Designing a minibinder for the IS66 accessory protein TnpB

The target is the bacterial IS66 family insertion sequence element accessory protein TnpB.

Target sequence: MLSLGGNHRVFLCRHAVDFRRAHDGLCALVRDGFGDDPFSGDVFVFHNGAKDRVKLLLWDRNGFWLLYKRLEQGTFPFDVGGEGPRVEIERRDWR

Starting binder sequence: MSTIEKLIKEYKEAMEEVKKNRKNGKYLKLIGFRKTPKKEIYVYERKEKGQTITLYLILYLNQ

Predicted structure:
């Protein structure tokens, strides 16, 4: 079963990311910037400066999956306030 | 539903469409596909409130 099983964690990067980076650059940010394991099966969420683009990064057994979503107009209302490089989103309704 | 919860649900739906090898689902229209030696790119389109939303689902074939 592929997936975002019931016990995965979701992390949101608090700072904007240059989306010209390849997935290796995002993996480095997870490892070096967050101190997390990009191969953990957790979901890592990134946004650009304008907040009209988002990337979700997930390792499964066969490789990385990247969802890239772009809004034609408007922005994502991410709450990136607070301290630290990322915030964990704790919701049981992920499943 | 929060923004992040909606994104996770949409991510699950997109991956399910790819795994079922479907070109079009109920909510997503596949409008492009590319394969290189290192990745597969699925491009989906969805209409929402008069705007077109583009979803790229990319599988990196790393070893």
């Amino acid at each position: 079963m592929l997936s975002l099983g019931g016990n995965h964690r979701v992390f949101l990067c608090r700072h904007a990311v240059d989306f010209r980076r390849a997935h290796d650059g995002l993996c480095a940010l997870v490892r070096d910037g967050f101190g997390d394991d990009p191969f953990s099966g957790d979901v890592f969420v990134f946004h650009n400066g304008a907040k009209d683009r988002v990337k979700l990064l997930l390792w499964d057994r066969n490789g990385f999956w990247l969802l890239y979503k772009r809004l034609e107009q408007g922005t994502f209302p991410f709450d990136v306030g607070g301290e630290g490089p990322r915030v964990e989103i704790e919701r049981r309704d992920w499943r | 539903m929060s923004t992040i919860e909606k994104l996770i649900k949409e991510y699950k739906e997109a991956m399910e469409e790819v795994k079922k090898n479907r070109k079009n689902g109920k909510y997503l229209k596949l409008i492009g596909f590319r394969k290189t030696p290192k990745k597969e790119i699925y491009v989906y389109e969805r209409k929402e409130k008069g705007q077109t939303i583009t979803l790229y689902l990319i599988l990196y074939l790393n070893q």

All structures and binding effects described here are inferred by computation, not observed in experiments.

Design 1. Does E5V, in the binder's first helix, weaken or strengthen binding to the target? Prediction: neither; it holds steady. The glutamate rests against target R91 and W94 and forms a salt bridge with R91. Valine, small and uncharged, keeps only the W94 contact. Losing the salt bridge has no evident cost, which suggests that this charge pair contributes little. The starting design remains the running best.

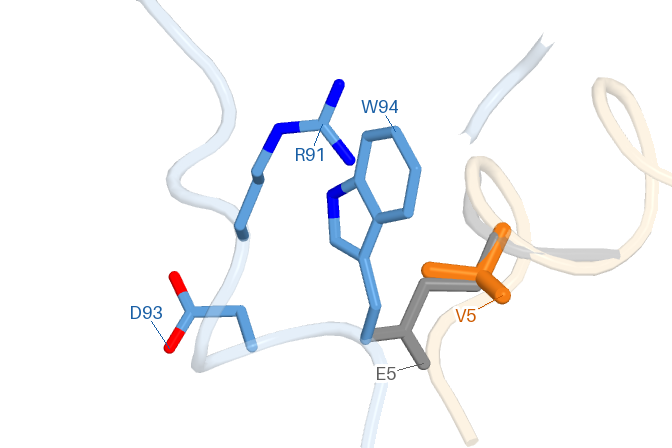
E5V beside target R91, D93 and W94, with the old side chain in gray, the new one in orange and target residues in blue. Dashes in these pictures mark polar contacts in a single prediction; the description keeps to bonds found in a majority of the models.

Design 2. Can I8V, a turn further along that helix, be regarded as beneficial for engagement of the target? Prediction: no, it is inconsequential. Isoleucine touches target V43 and W94, while valine, one carbon smaller, touches V10 and W94. A few contacts elsewhere also lapse, including a backbone hydrogen bond from binder T52 to target E72. Either branched hydrophobic residue seems to serve here, and I8 stays.

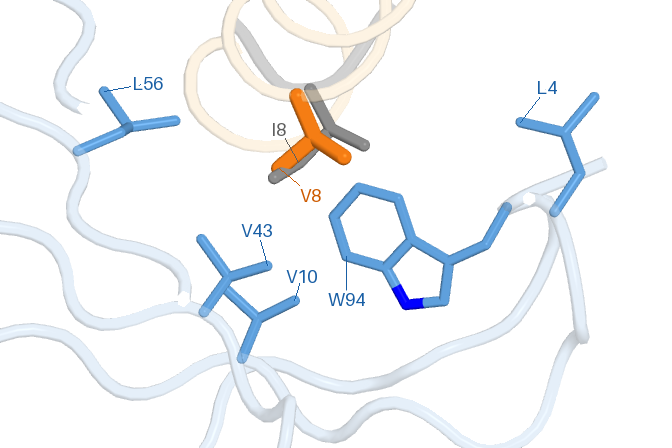
I8V among target L4, V10, V43, L56 and W94.

Design 3. Is K12F, in the middle of the first helix, deleterious to binding of the target? Prediction: no; it is advantageous. Lysine lies against target L4 and hydrogen bonds to the backbone of L4 and W94. Phenylalanine gives up those bonds, keeps L4 and adds target H8 and V43. Its neighbor, binder Y11, also gains contact with target V43 and a hydrogen bond to the backbone of target L58. A broad, nonpolar ring probably covers this largely hydrophobic patch better than a flexible, charged chain does. K12F is carried forward in the new running best.

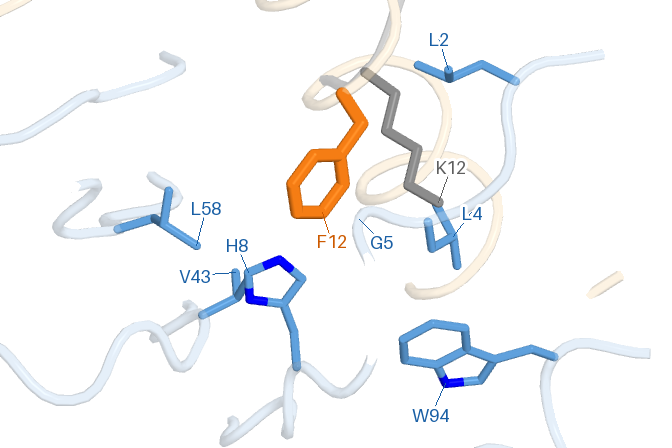
K12F with target L4, G5, H8, V43, L58 and W94.

Design 4. Does Y11V, at the adjacent helix position, weaken or strengthen binding? Prediction: it weakens binding. Tyrosine spans target V43, L56, L58, W65 and L67, and hydrogen bonds to the backbone of L58 and W65. Valine reaches only L56 and L67. Nearby, binder L7 loses target F76 and F78, and binder I8 loses target V43. The likely explanation is that valine is too short to fill this hydrophobic face of the target's strands, and the surrounding packing loosens with it. The mutation is dropped.

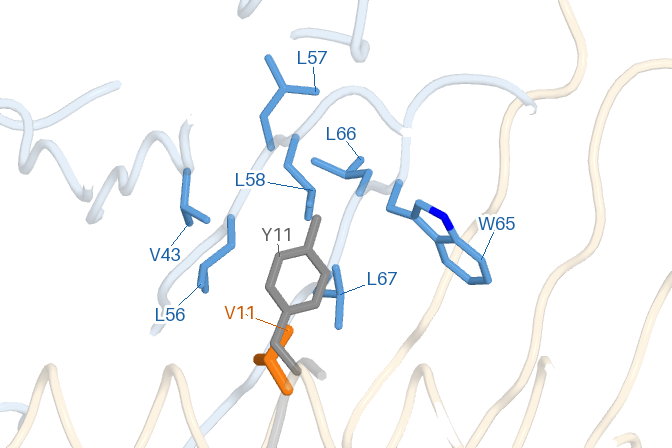
Y11V facing target V43, L56, L58, W65 and L67.

Design 5. Can E16M, later in the first helix, be regarded as beneficial for engagement of the target? Prediction: no, it makes no real difference. The glutamate only grazes target L2, and methionine finds no lasting partner. A hydrophobic side chain has little to offer where there is nothing to bury it against. The running best is unchanged.

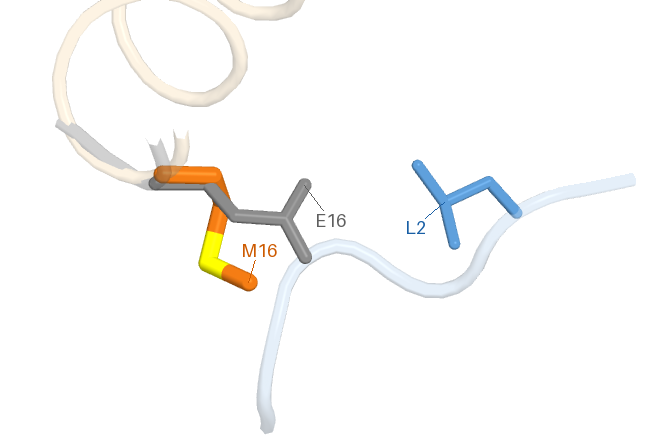
E16M near target L2.

Design 6. Is K9M, also in the first helix, deleterious to binding? Prediction: no, it is neutral. Lysine leans on target L4, whereas methionine, similar in length but uncharged, makes no consistent contact. The lysine's contribution therefore appears minor. K9 is retained.

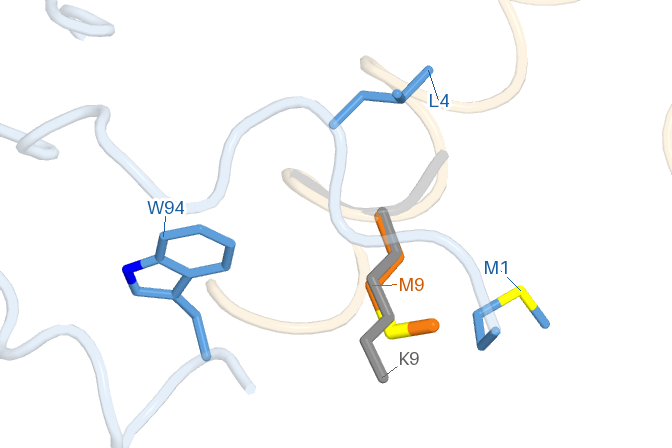
K9M with target M1, L4 and W94.

Design 7. Does E5M, near the start of the helix, weaken or strengthen binding? Prediction: neither; it is steady. In the running best, the glutamate sits against target D93 and W94 and hydrogen bonds to the W94 backbone. Methionine merely brushes target E90 and R91. Glutamate, valine and methionine all fare alike here, and even the glutamate changes partners between models, so this end of the target does not seem to provide a firm anchor. E5 stays.

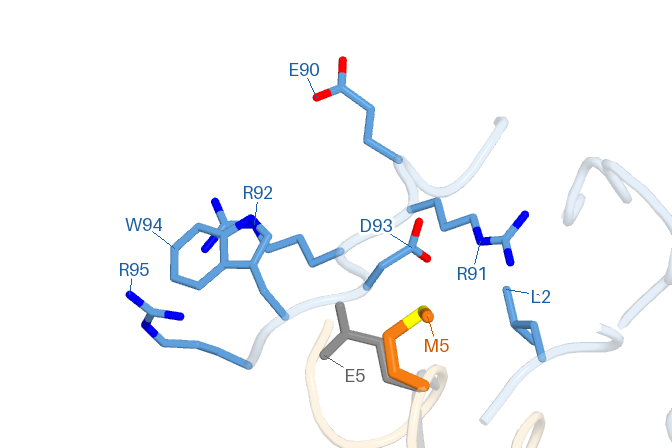
E5M beside target E90, R91, D93 and W94.

Design 8. Can Y27R, in a binder loop, be regarded as beneficial for engagement of the target? Prediction: no, it is inconsequential. Neither tyrosine nor arginine holds a contact with the target. Elsewhere, binder R46 comes close to the similarly charged target K69, with no apparent penalty. Position 27 seems to lie outside the interface, and the mutation is not kept.

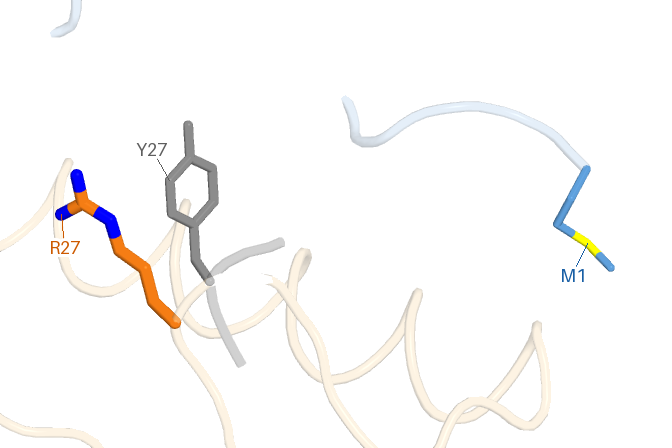
Y27R with target M1.

Design 9. Is M1H, at the binder's amino terminus, deleterious to binding? Prediction: no, it is neutral. Methionine has no regular partner, while histidine settles against target I89. A contact made by a chain end, which is often mobile, may be too peripheral to matter. The running best still carries only K12F.

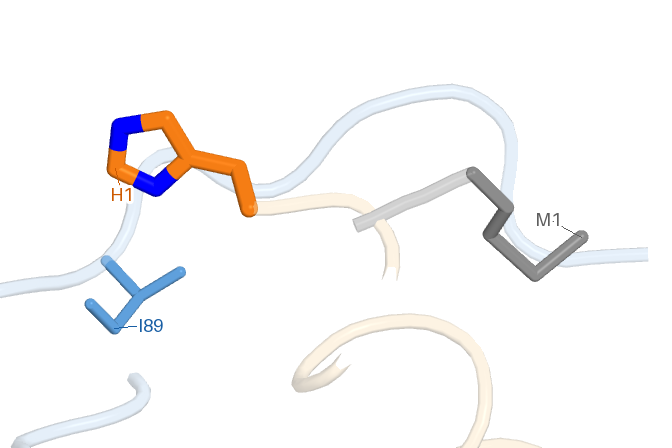
M1H near target I89, with the old binder overlaid on the new pose.

Design 10. Does Y11L, in the middle of the first helix, weaken or strengthen binding? Prediction: it strengthens binding. Leucine keeps the tyrosine's contacts with target V43, L56, L58 and L67, giving up W65 and the backbone hydrogen bonds. The comparison with Y11V is instructive: both mutations remove those bonds, but only leucine still reaches V43 and L58. Hydrophobic reach thus seems to matter more than hydrogen bonding here. Leucine may also fit more comfortably than tyrosine, without a hydroxyl to bury, although the contacts alone do not establish why it does better. Y11L joins K12F in the running best.

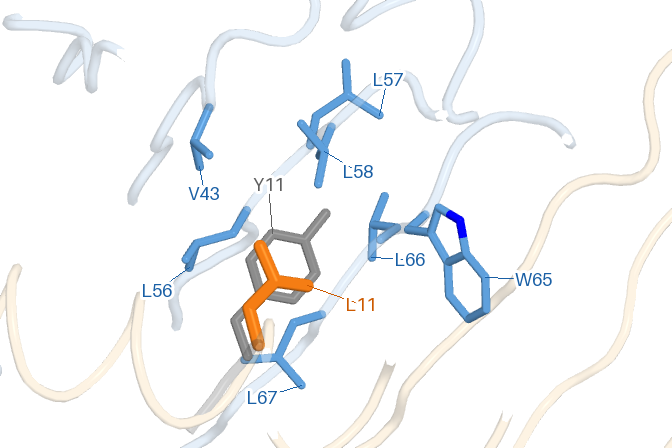
Y11L facing target V43, L56, L58, W65 and L67.

Design 11. Can L59Y, in the binder's third strand, be regarded as beneficial for engagement of the target? Prediction: no, it has little effect. Leucine contacts target G63 and W65, and the larger tyrosine adds N62 and F64. Meanwhile, a salt bridge between binder K19 and target D60 disappears. The gain and loss may cancel, or both may be unimportant. L59 stays.

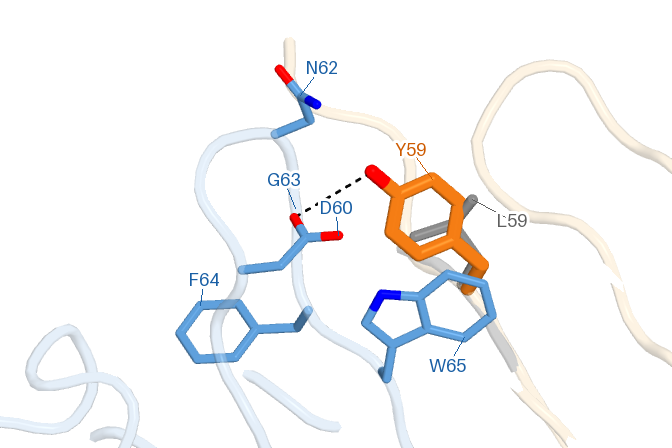
L59Y beside target D60, N62, G63, F64 and W65.

Design 12. Is L57R, also in the third strand, deleterious to binding? Prediction: no; it is advantageous. Leucine lies against target W65 and L67. Arginine keeps W65 and hydrogen bonds to the backbone of target D60, G63 and F64, around a turn between strands, despite coming near the positive target R61. Its long stem can rest on the tryptophan while its tip donates hydrogen bonds to backbone carbonyls. The pairing of the binder strand also changes: binder Y56 loses its backbone bond with target Y68, and binder G50 gains one with target E72. Binder K39 gains a hydrogen bond to target H23 as well. The strand appears to slide along the target, so the benefit may come from this rearrangement as well as from the arginine's own bonds. L57R is carried forward with Y11L and K12F.

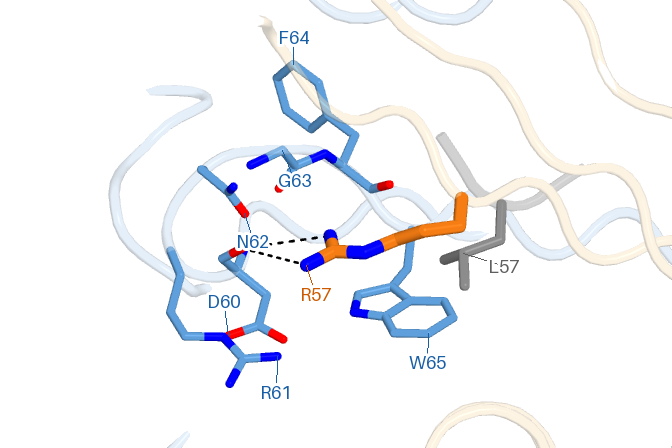
L57R with target D60, R61, G63, F64 and W65, the old binder overlaid on the new pose.

Design 13. Does M15W, one helical turn beyond positions 11 and 12, weaken or strengthen binding? Prediction: it weakens binding. Methionine nestles against target L58 and W65. Tryptophan keeps W65 but trades L58 for L2, and binder F12 loses target G5 and V43. The rigid double ring is probably too bulky for the space a flexible methionine occupies, and disturbs the neighboring phenylalanine. The mutation is dropped.

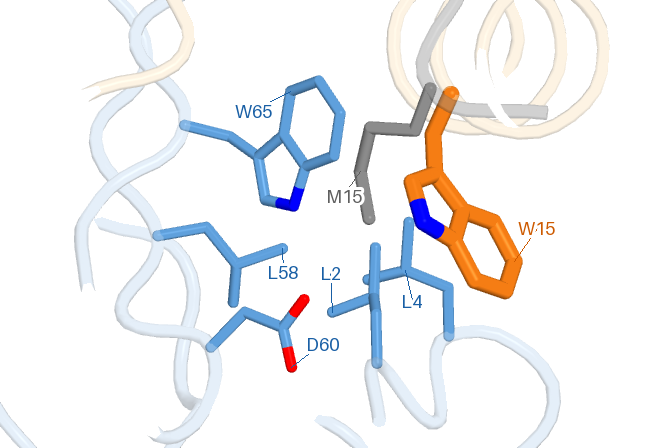
M15W among target L2, L4, L58 and W65.

Design 14. Can E13L, in the first helix, be regarded as beneficial for engagement of the target? Prediction: no, it is inconsequential. Neither glutamate nor leucine makes sustained contact with the target. Although position 13 follows F12 directly, each step along a helix turns the side chain by about 100 degrees, which probably directs this one away from the interface. E13 stays.

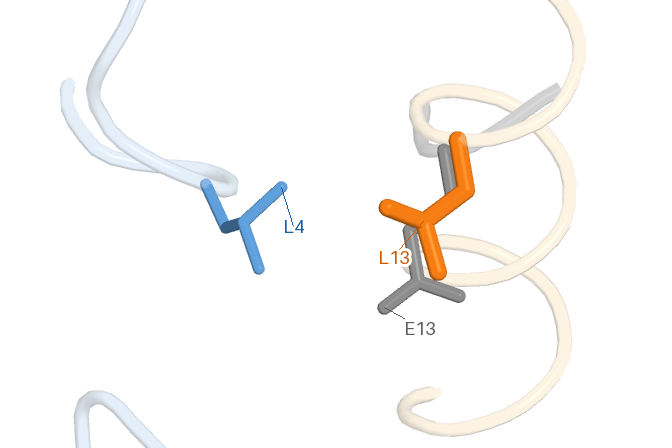
E13L with target L4.

Design 15. Is E13V, at the same position, deleterious to binding? Prediction: no, it is neutral. Valine just skims target L4, where glutamate has no lasting contact. Taken with E13L, this suggests that a small or medium hydrophobic residue gains nothing here. The running best is unchanged.

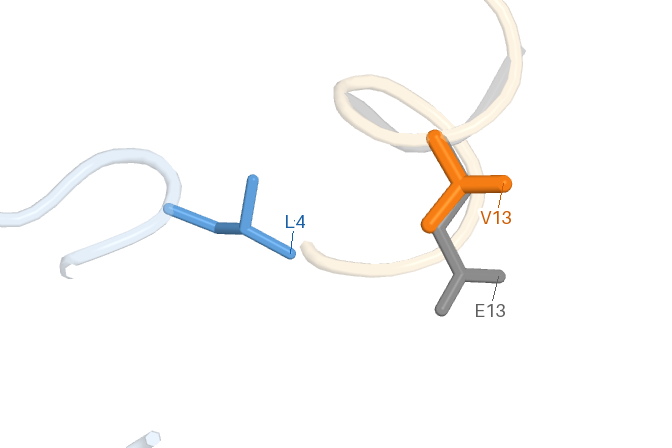
E13V with target L4.

Design 16. Does Y60V, late in the third strand, weaken or strengthen binding? Prediction: neither; it is steady. Tyrosine hydrogen bonds to target H23 and touches target W59, G63 and F64, while its backbone pairs with target N62. Valine preserves only the W59 contact and the backbone pairing. Since valine suits strands well, the main chain may be what counts at this position, with the ring largely dispensable. Y60 is retained.

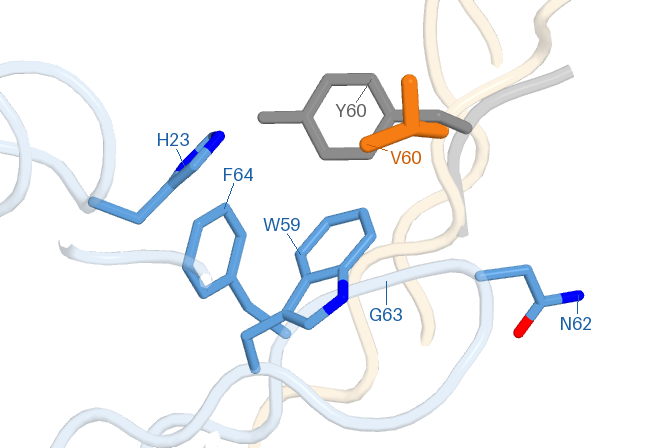
Y60V with target H23, W59, N62, G63 and F64.

Design 17. Can I53L, earlier in that strand, be regarded as beneficial for engagement of the target? Prediction: no, it changes little. Isoleucine meets target L67 and K69, while its isomer leucine meets only L67. Binder F12 also loses its contact with target G5. Both losses appear tolerable, perhaps because the hydrophobic contact with L67 survives. I53 stays.

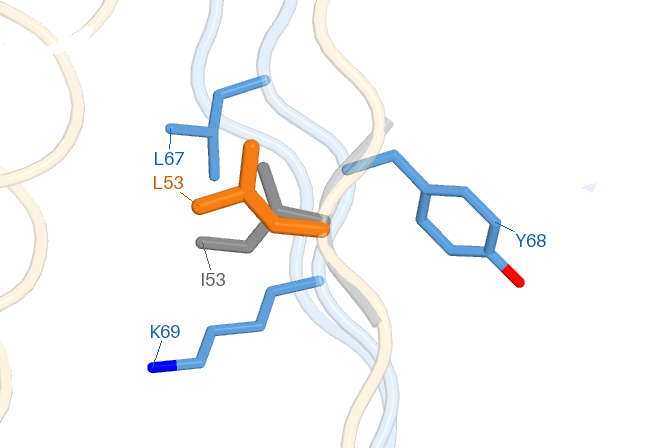
I53L beside target L67, Y68 and K69.

Design 18. Is V18I, late in the first helix, deleterious to binding? Prediction: no, it is neutral. Both valine and isoleucine rest on target W65, and the extra carbon finds no new partner. Valine seems sufficient, and the mutation is not kept.

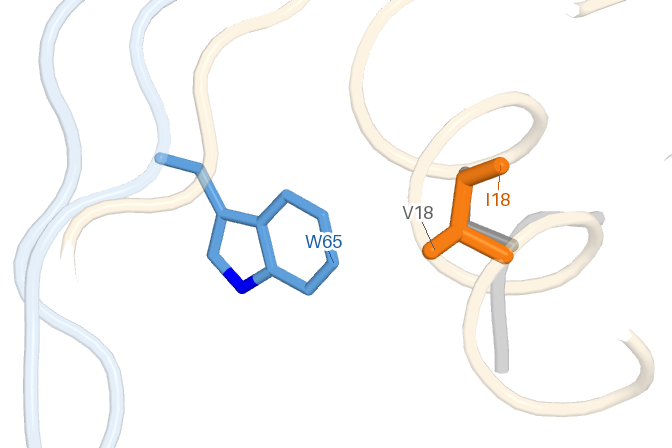
V18I against target W65.

The best design overall is design 12, which carries Y11L/K12F/L57R. It is predicted to bind far better than the starting design, and its modelled interface is a confident one.

Final binder sequence: MSTIEKLIKELFEAMEEVKKNRKNGKYLKLIGFRKTPKKEIYVYERKEKGQTITLYRILYLNQ

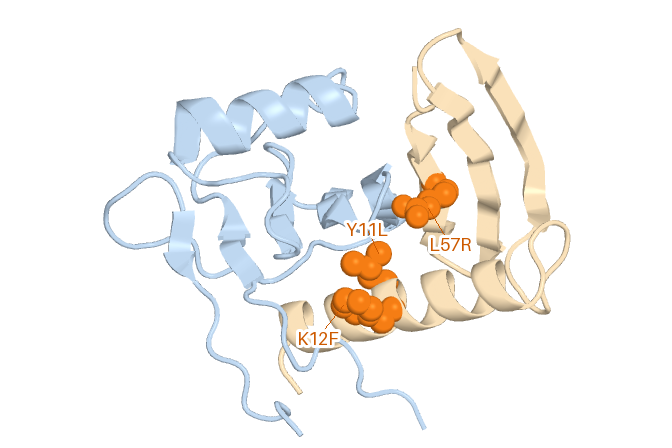
The final complex, with the target in pale blue, the binder in pale orange and the side chains that differ from the start as orange spheres.

The predictions favor a binder that lays a helix across the target's hydrophobic face and pairs a strand with the edge of its sheet. On the helix, position 11 does best with leucine, which reaches target V43, L56, L58 and L67. Position 12 favors an aromatic ring over lysine against target L4, H8 and V43, and position 15 favors flexible methionine against target L58 and W65. Binder I4, L7, I8 and V18 extend this nonpolar surface, with either valine or isoleucine acceptable at 8 and 18.

On the strand, the favored model has binder T52, T54, Y56, I58 and Y60 pairing through their backbones with target R70, Y68, L66, F64 and N62, respectively. Position 57 favors arginine, which lies on target W65 and hydrogen bonds to the backbone of the nearby turn.

The changes to avoid are underfilling position 11 with valine and overfilling position 15 with tryptophan, both predicted to weaken binding. The substitutions tried at peripheral binder positions 1, 5, 9, 13, 16 and 27 bring no predicted gain, nor do those at strand positions 53, 59 and 60.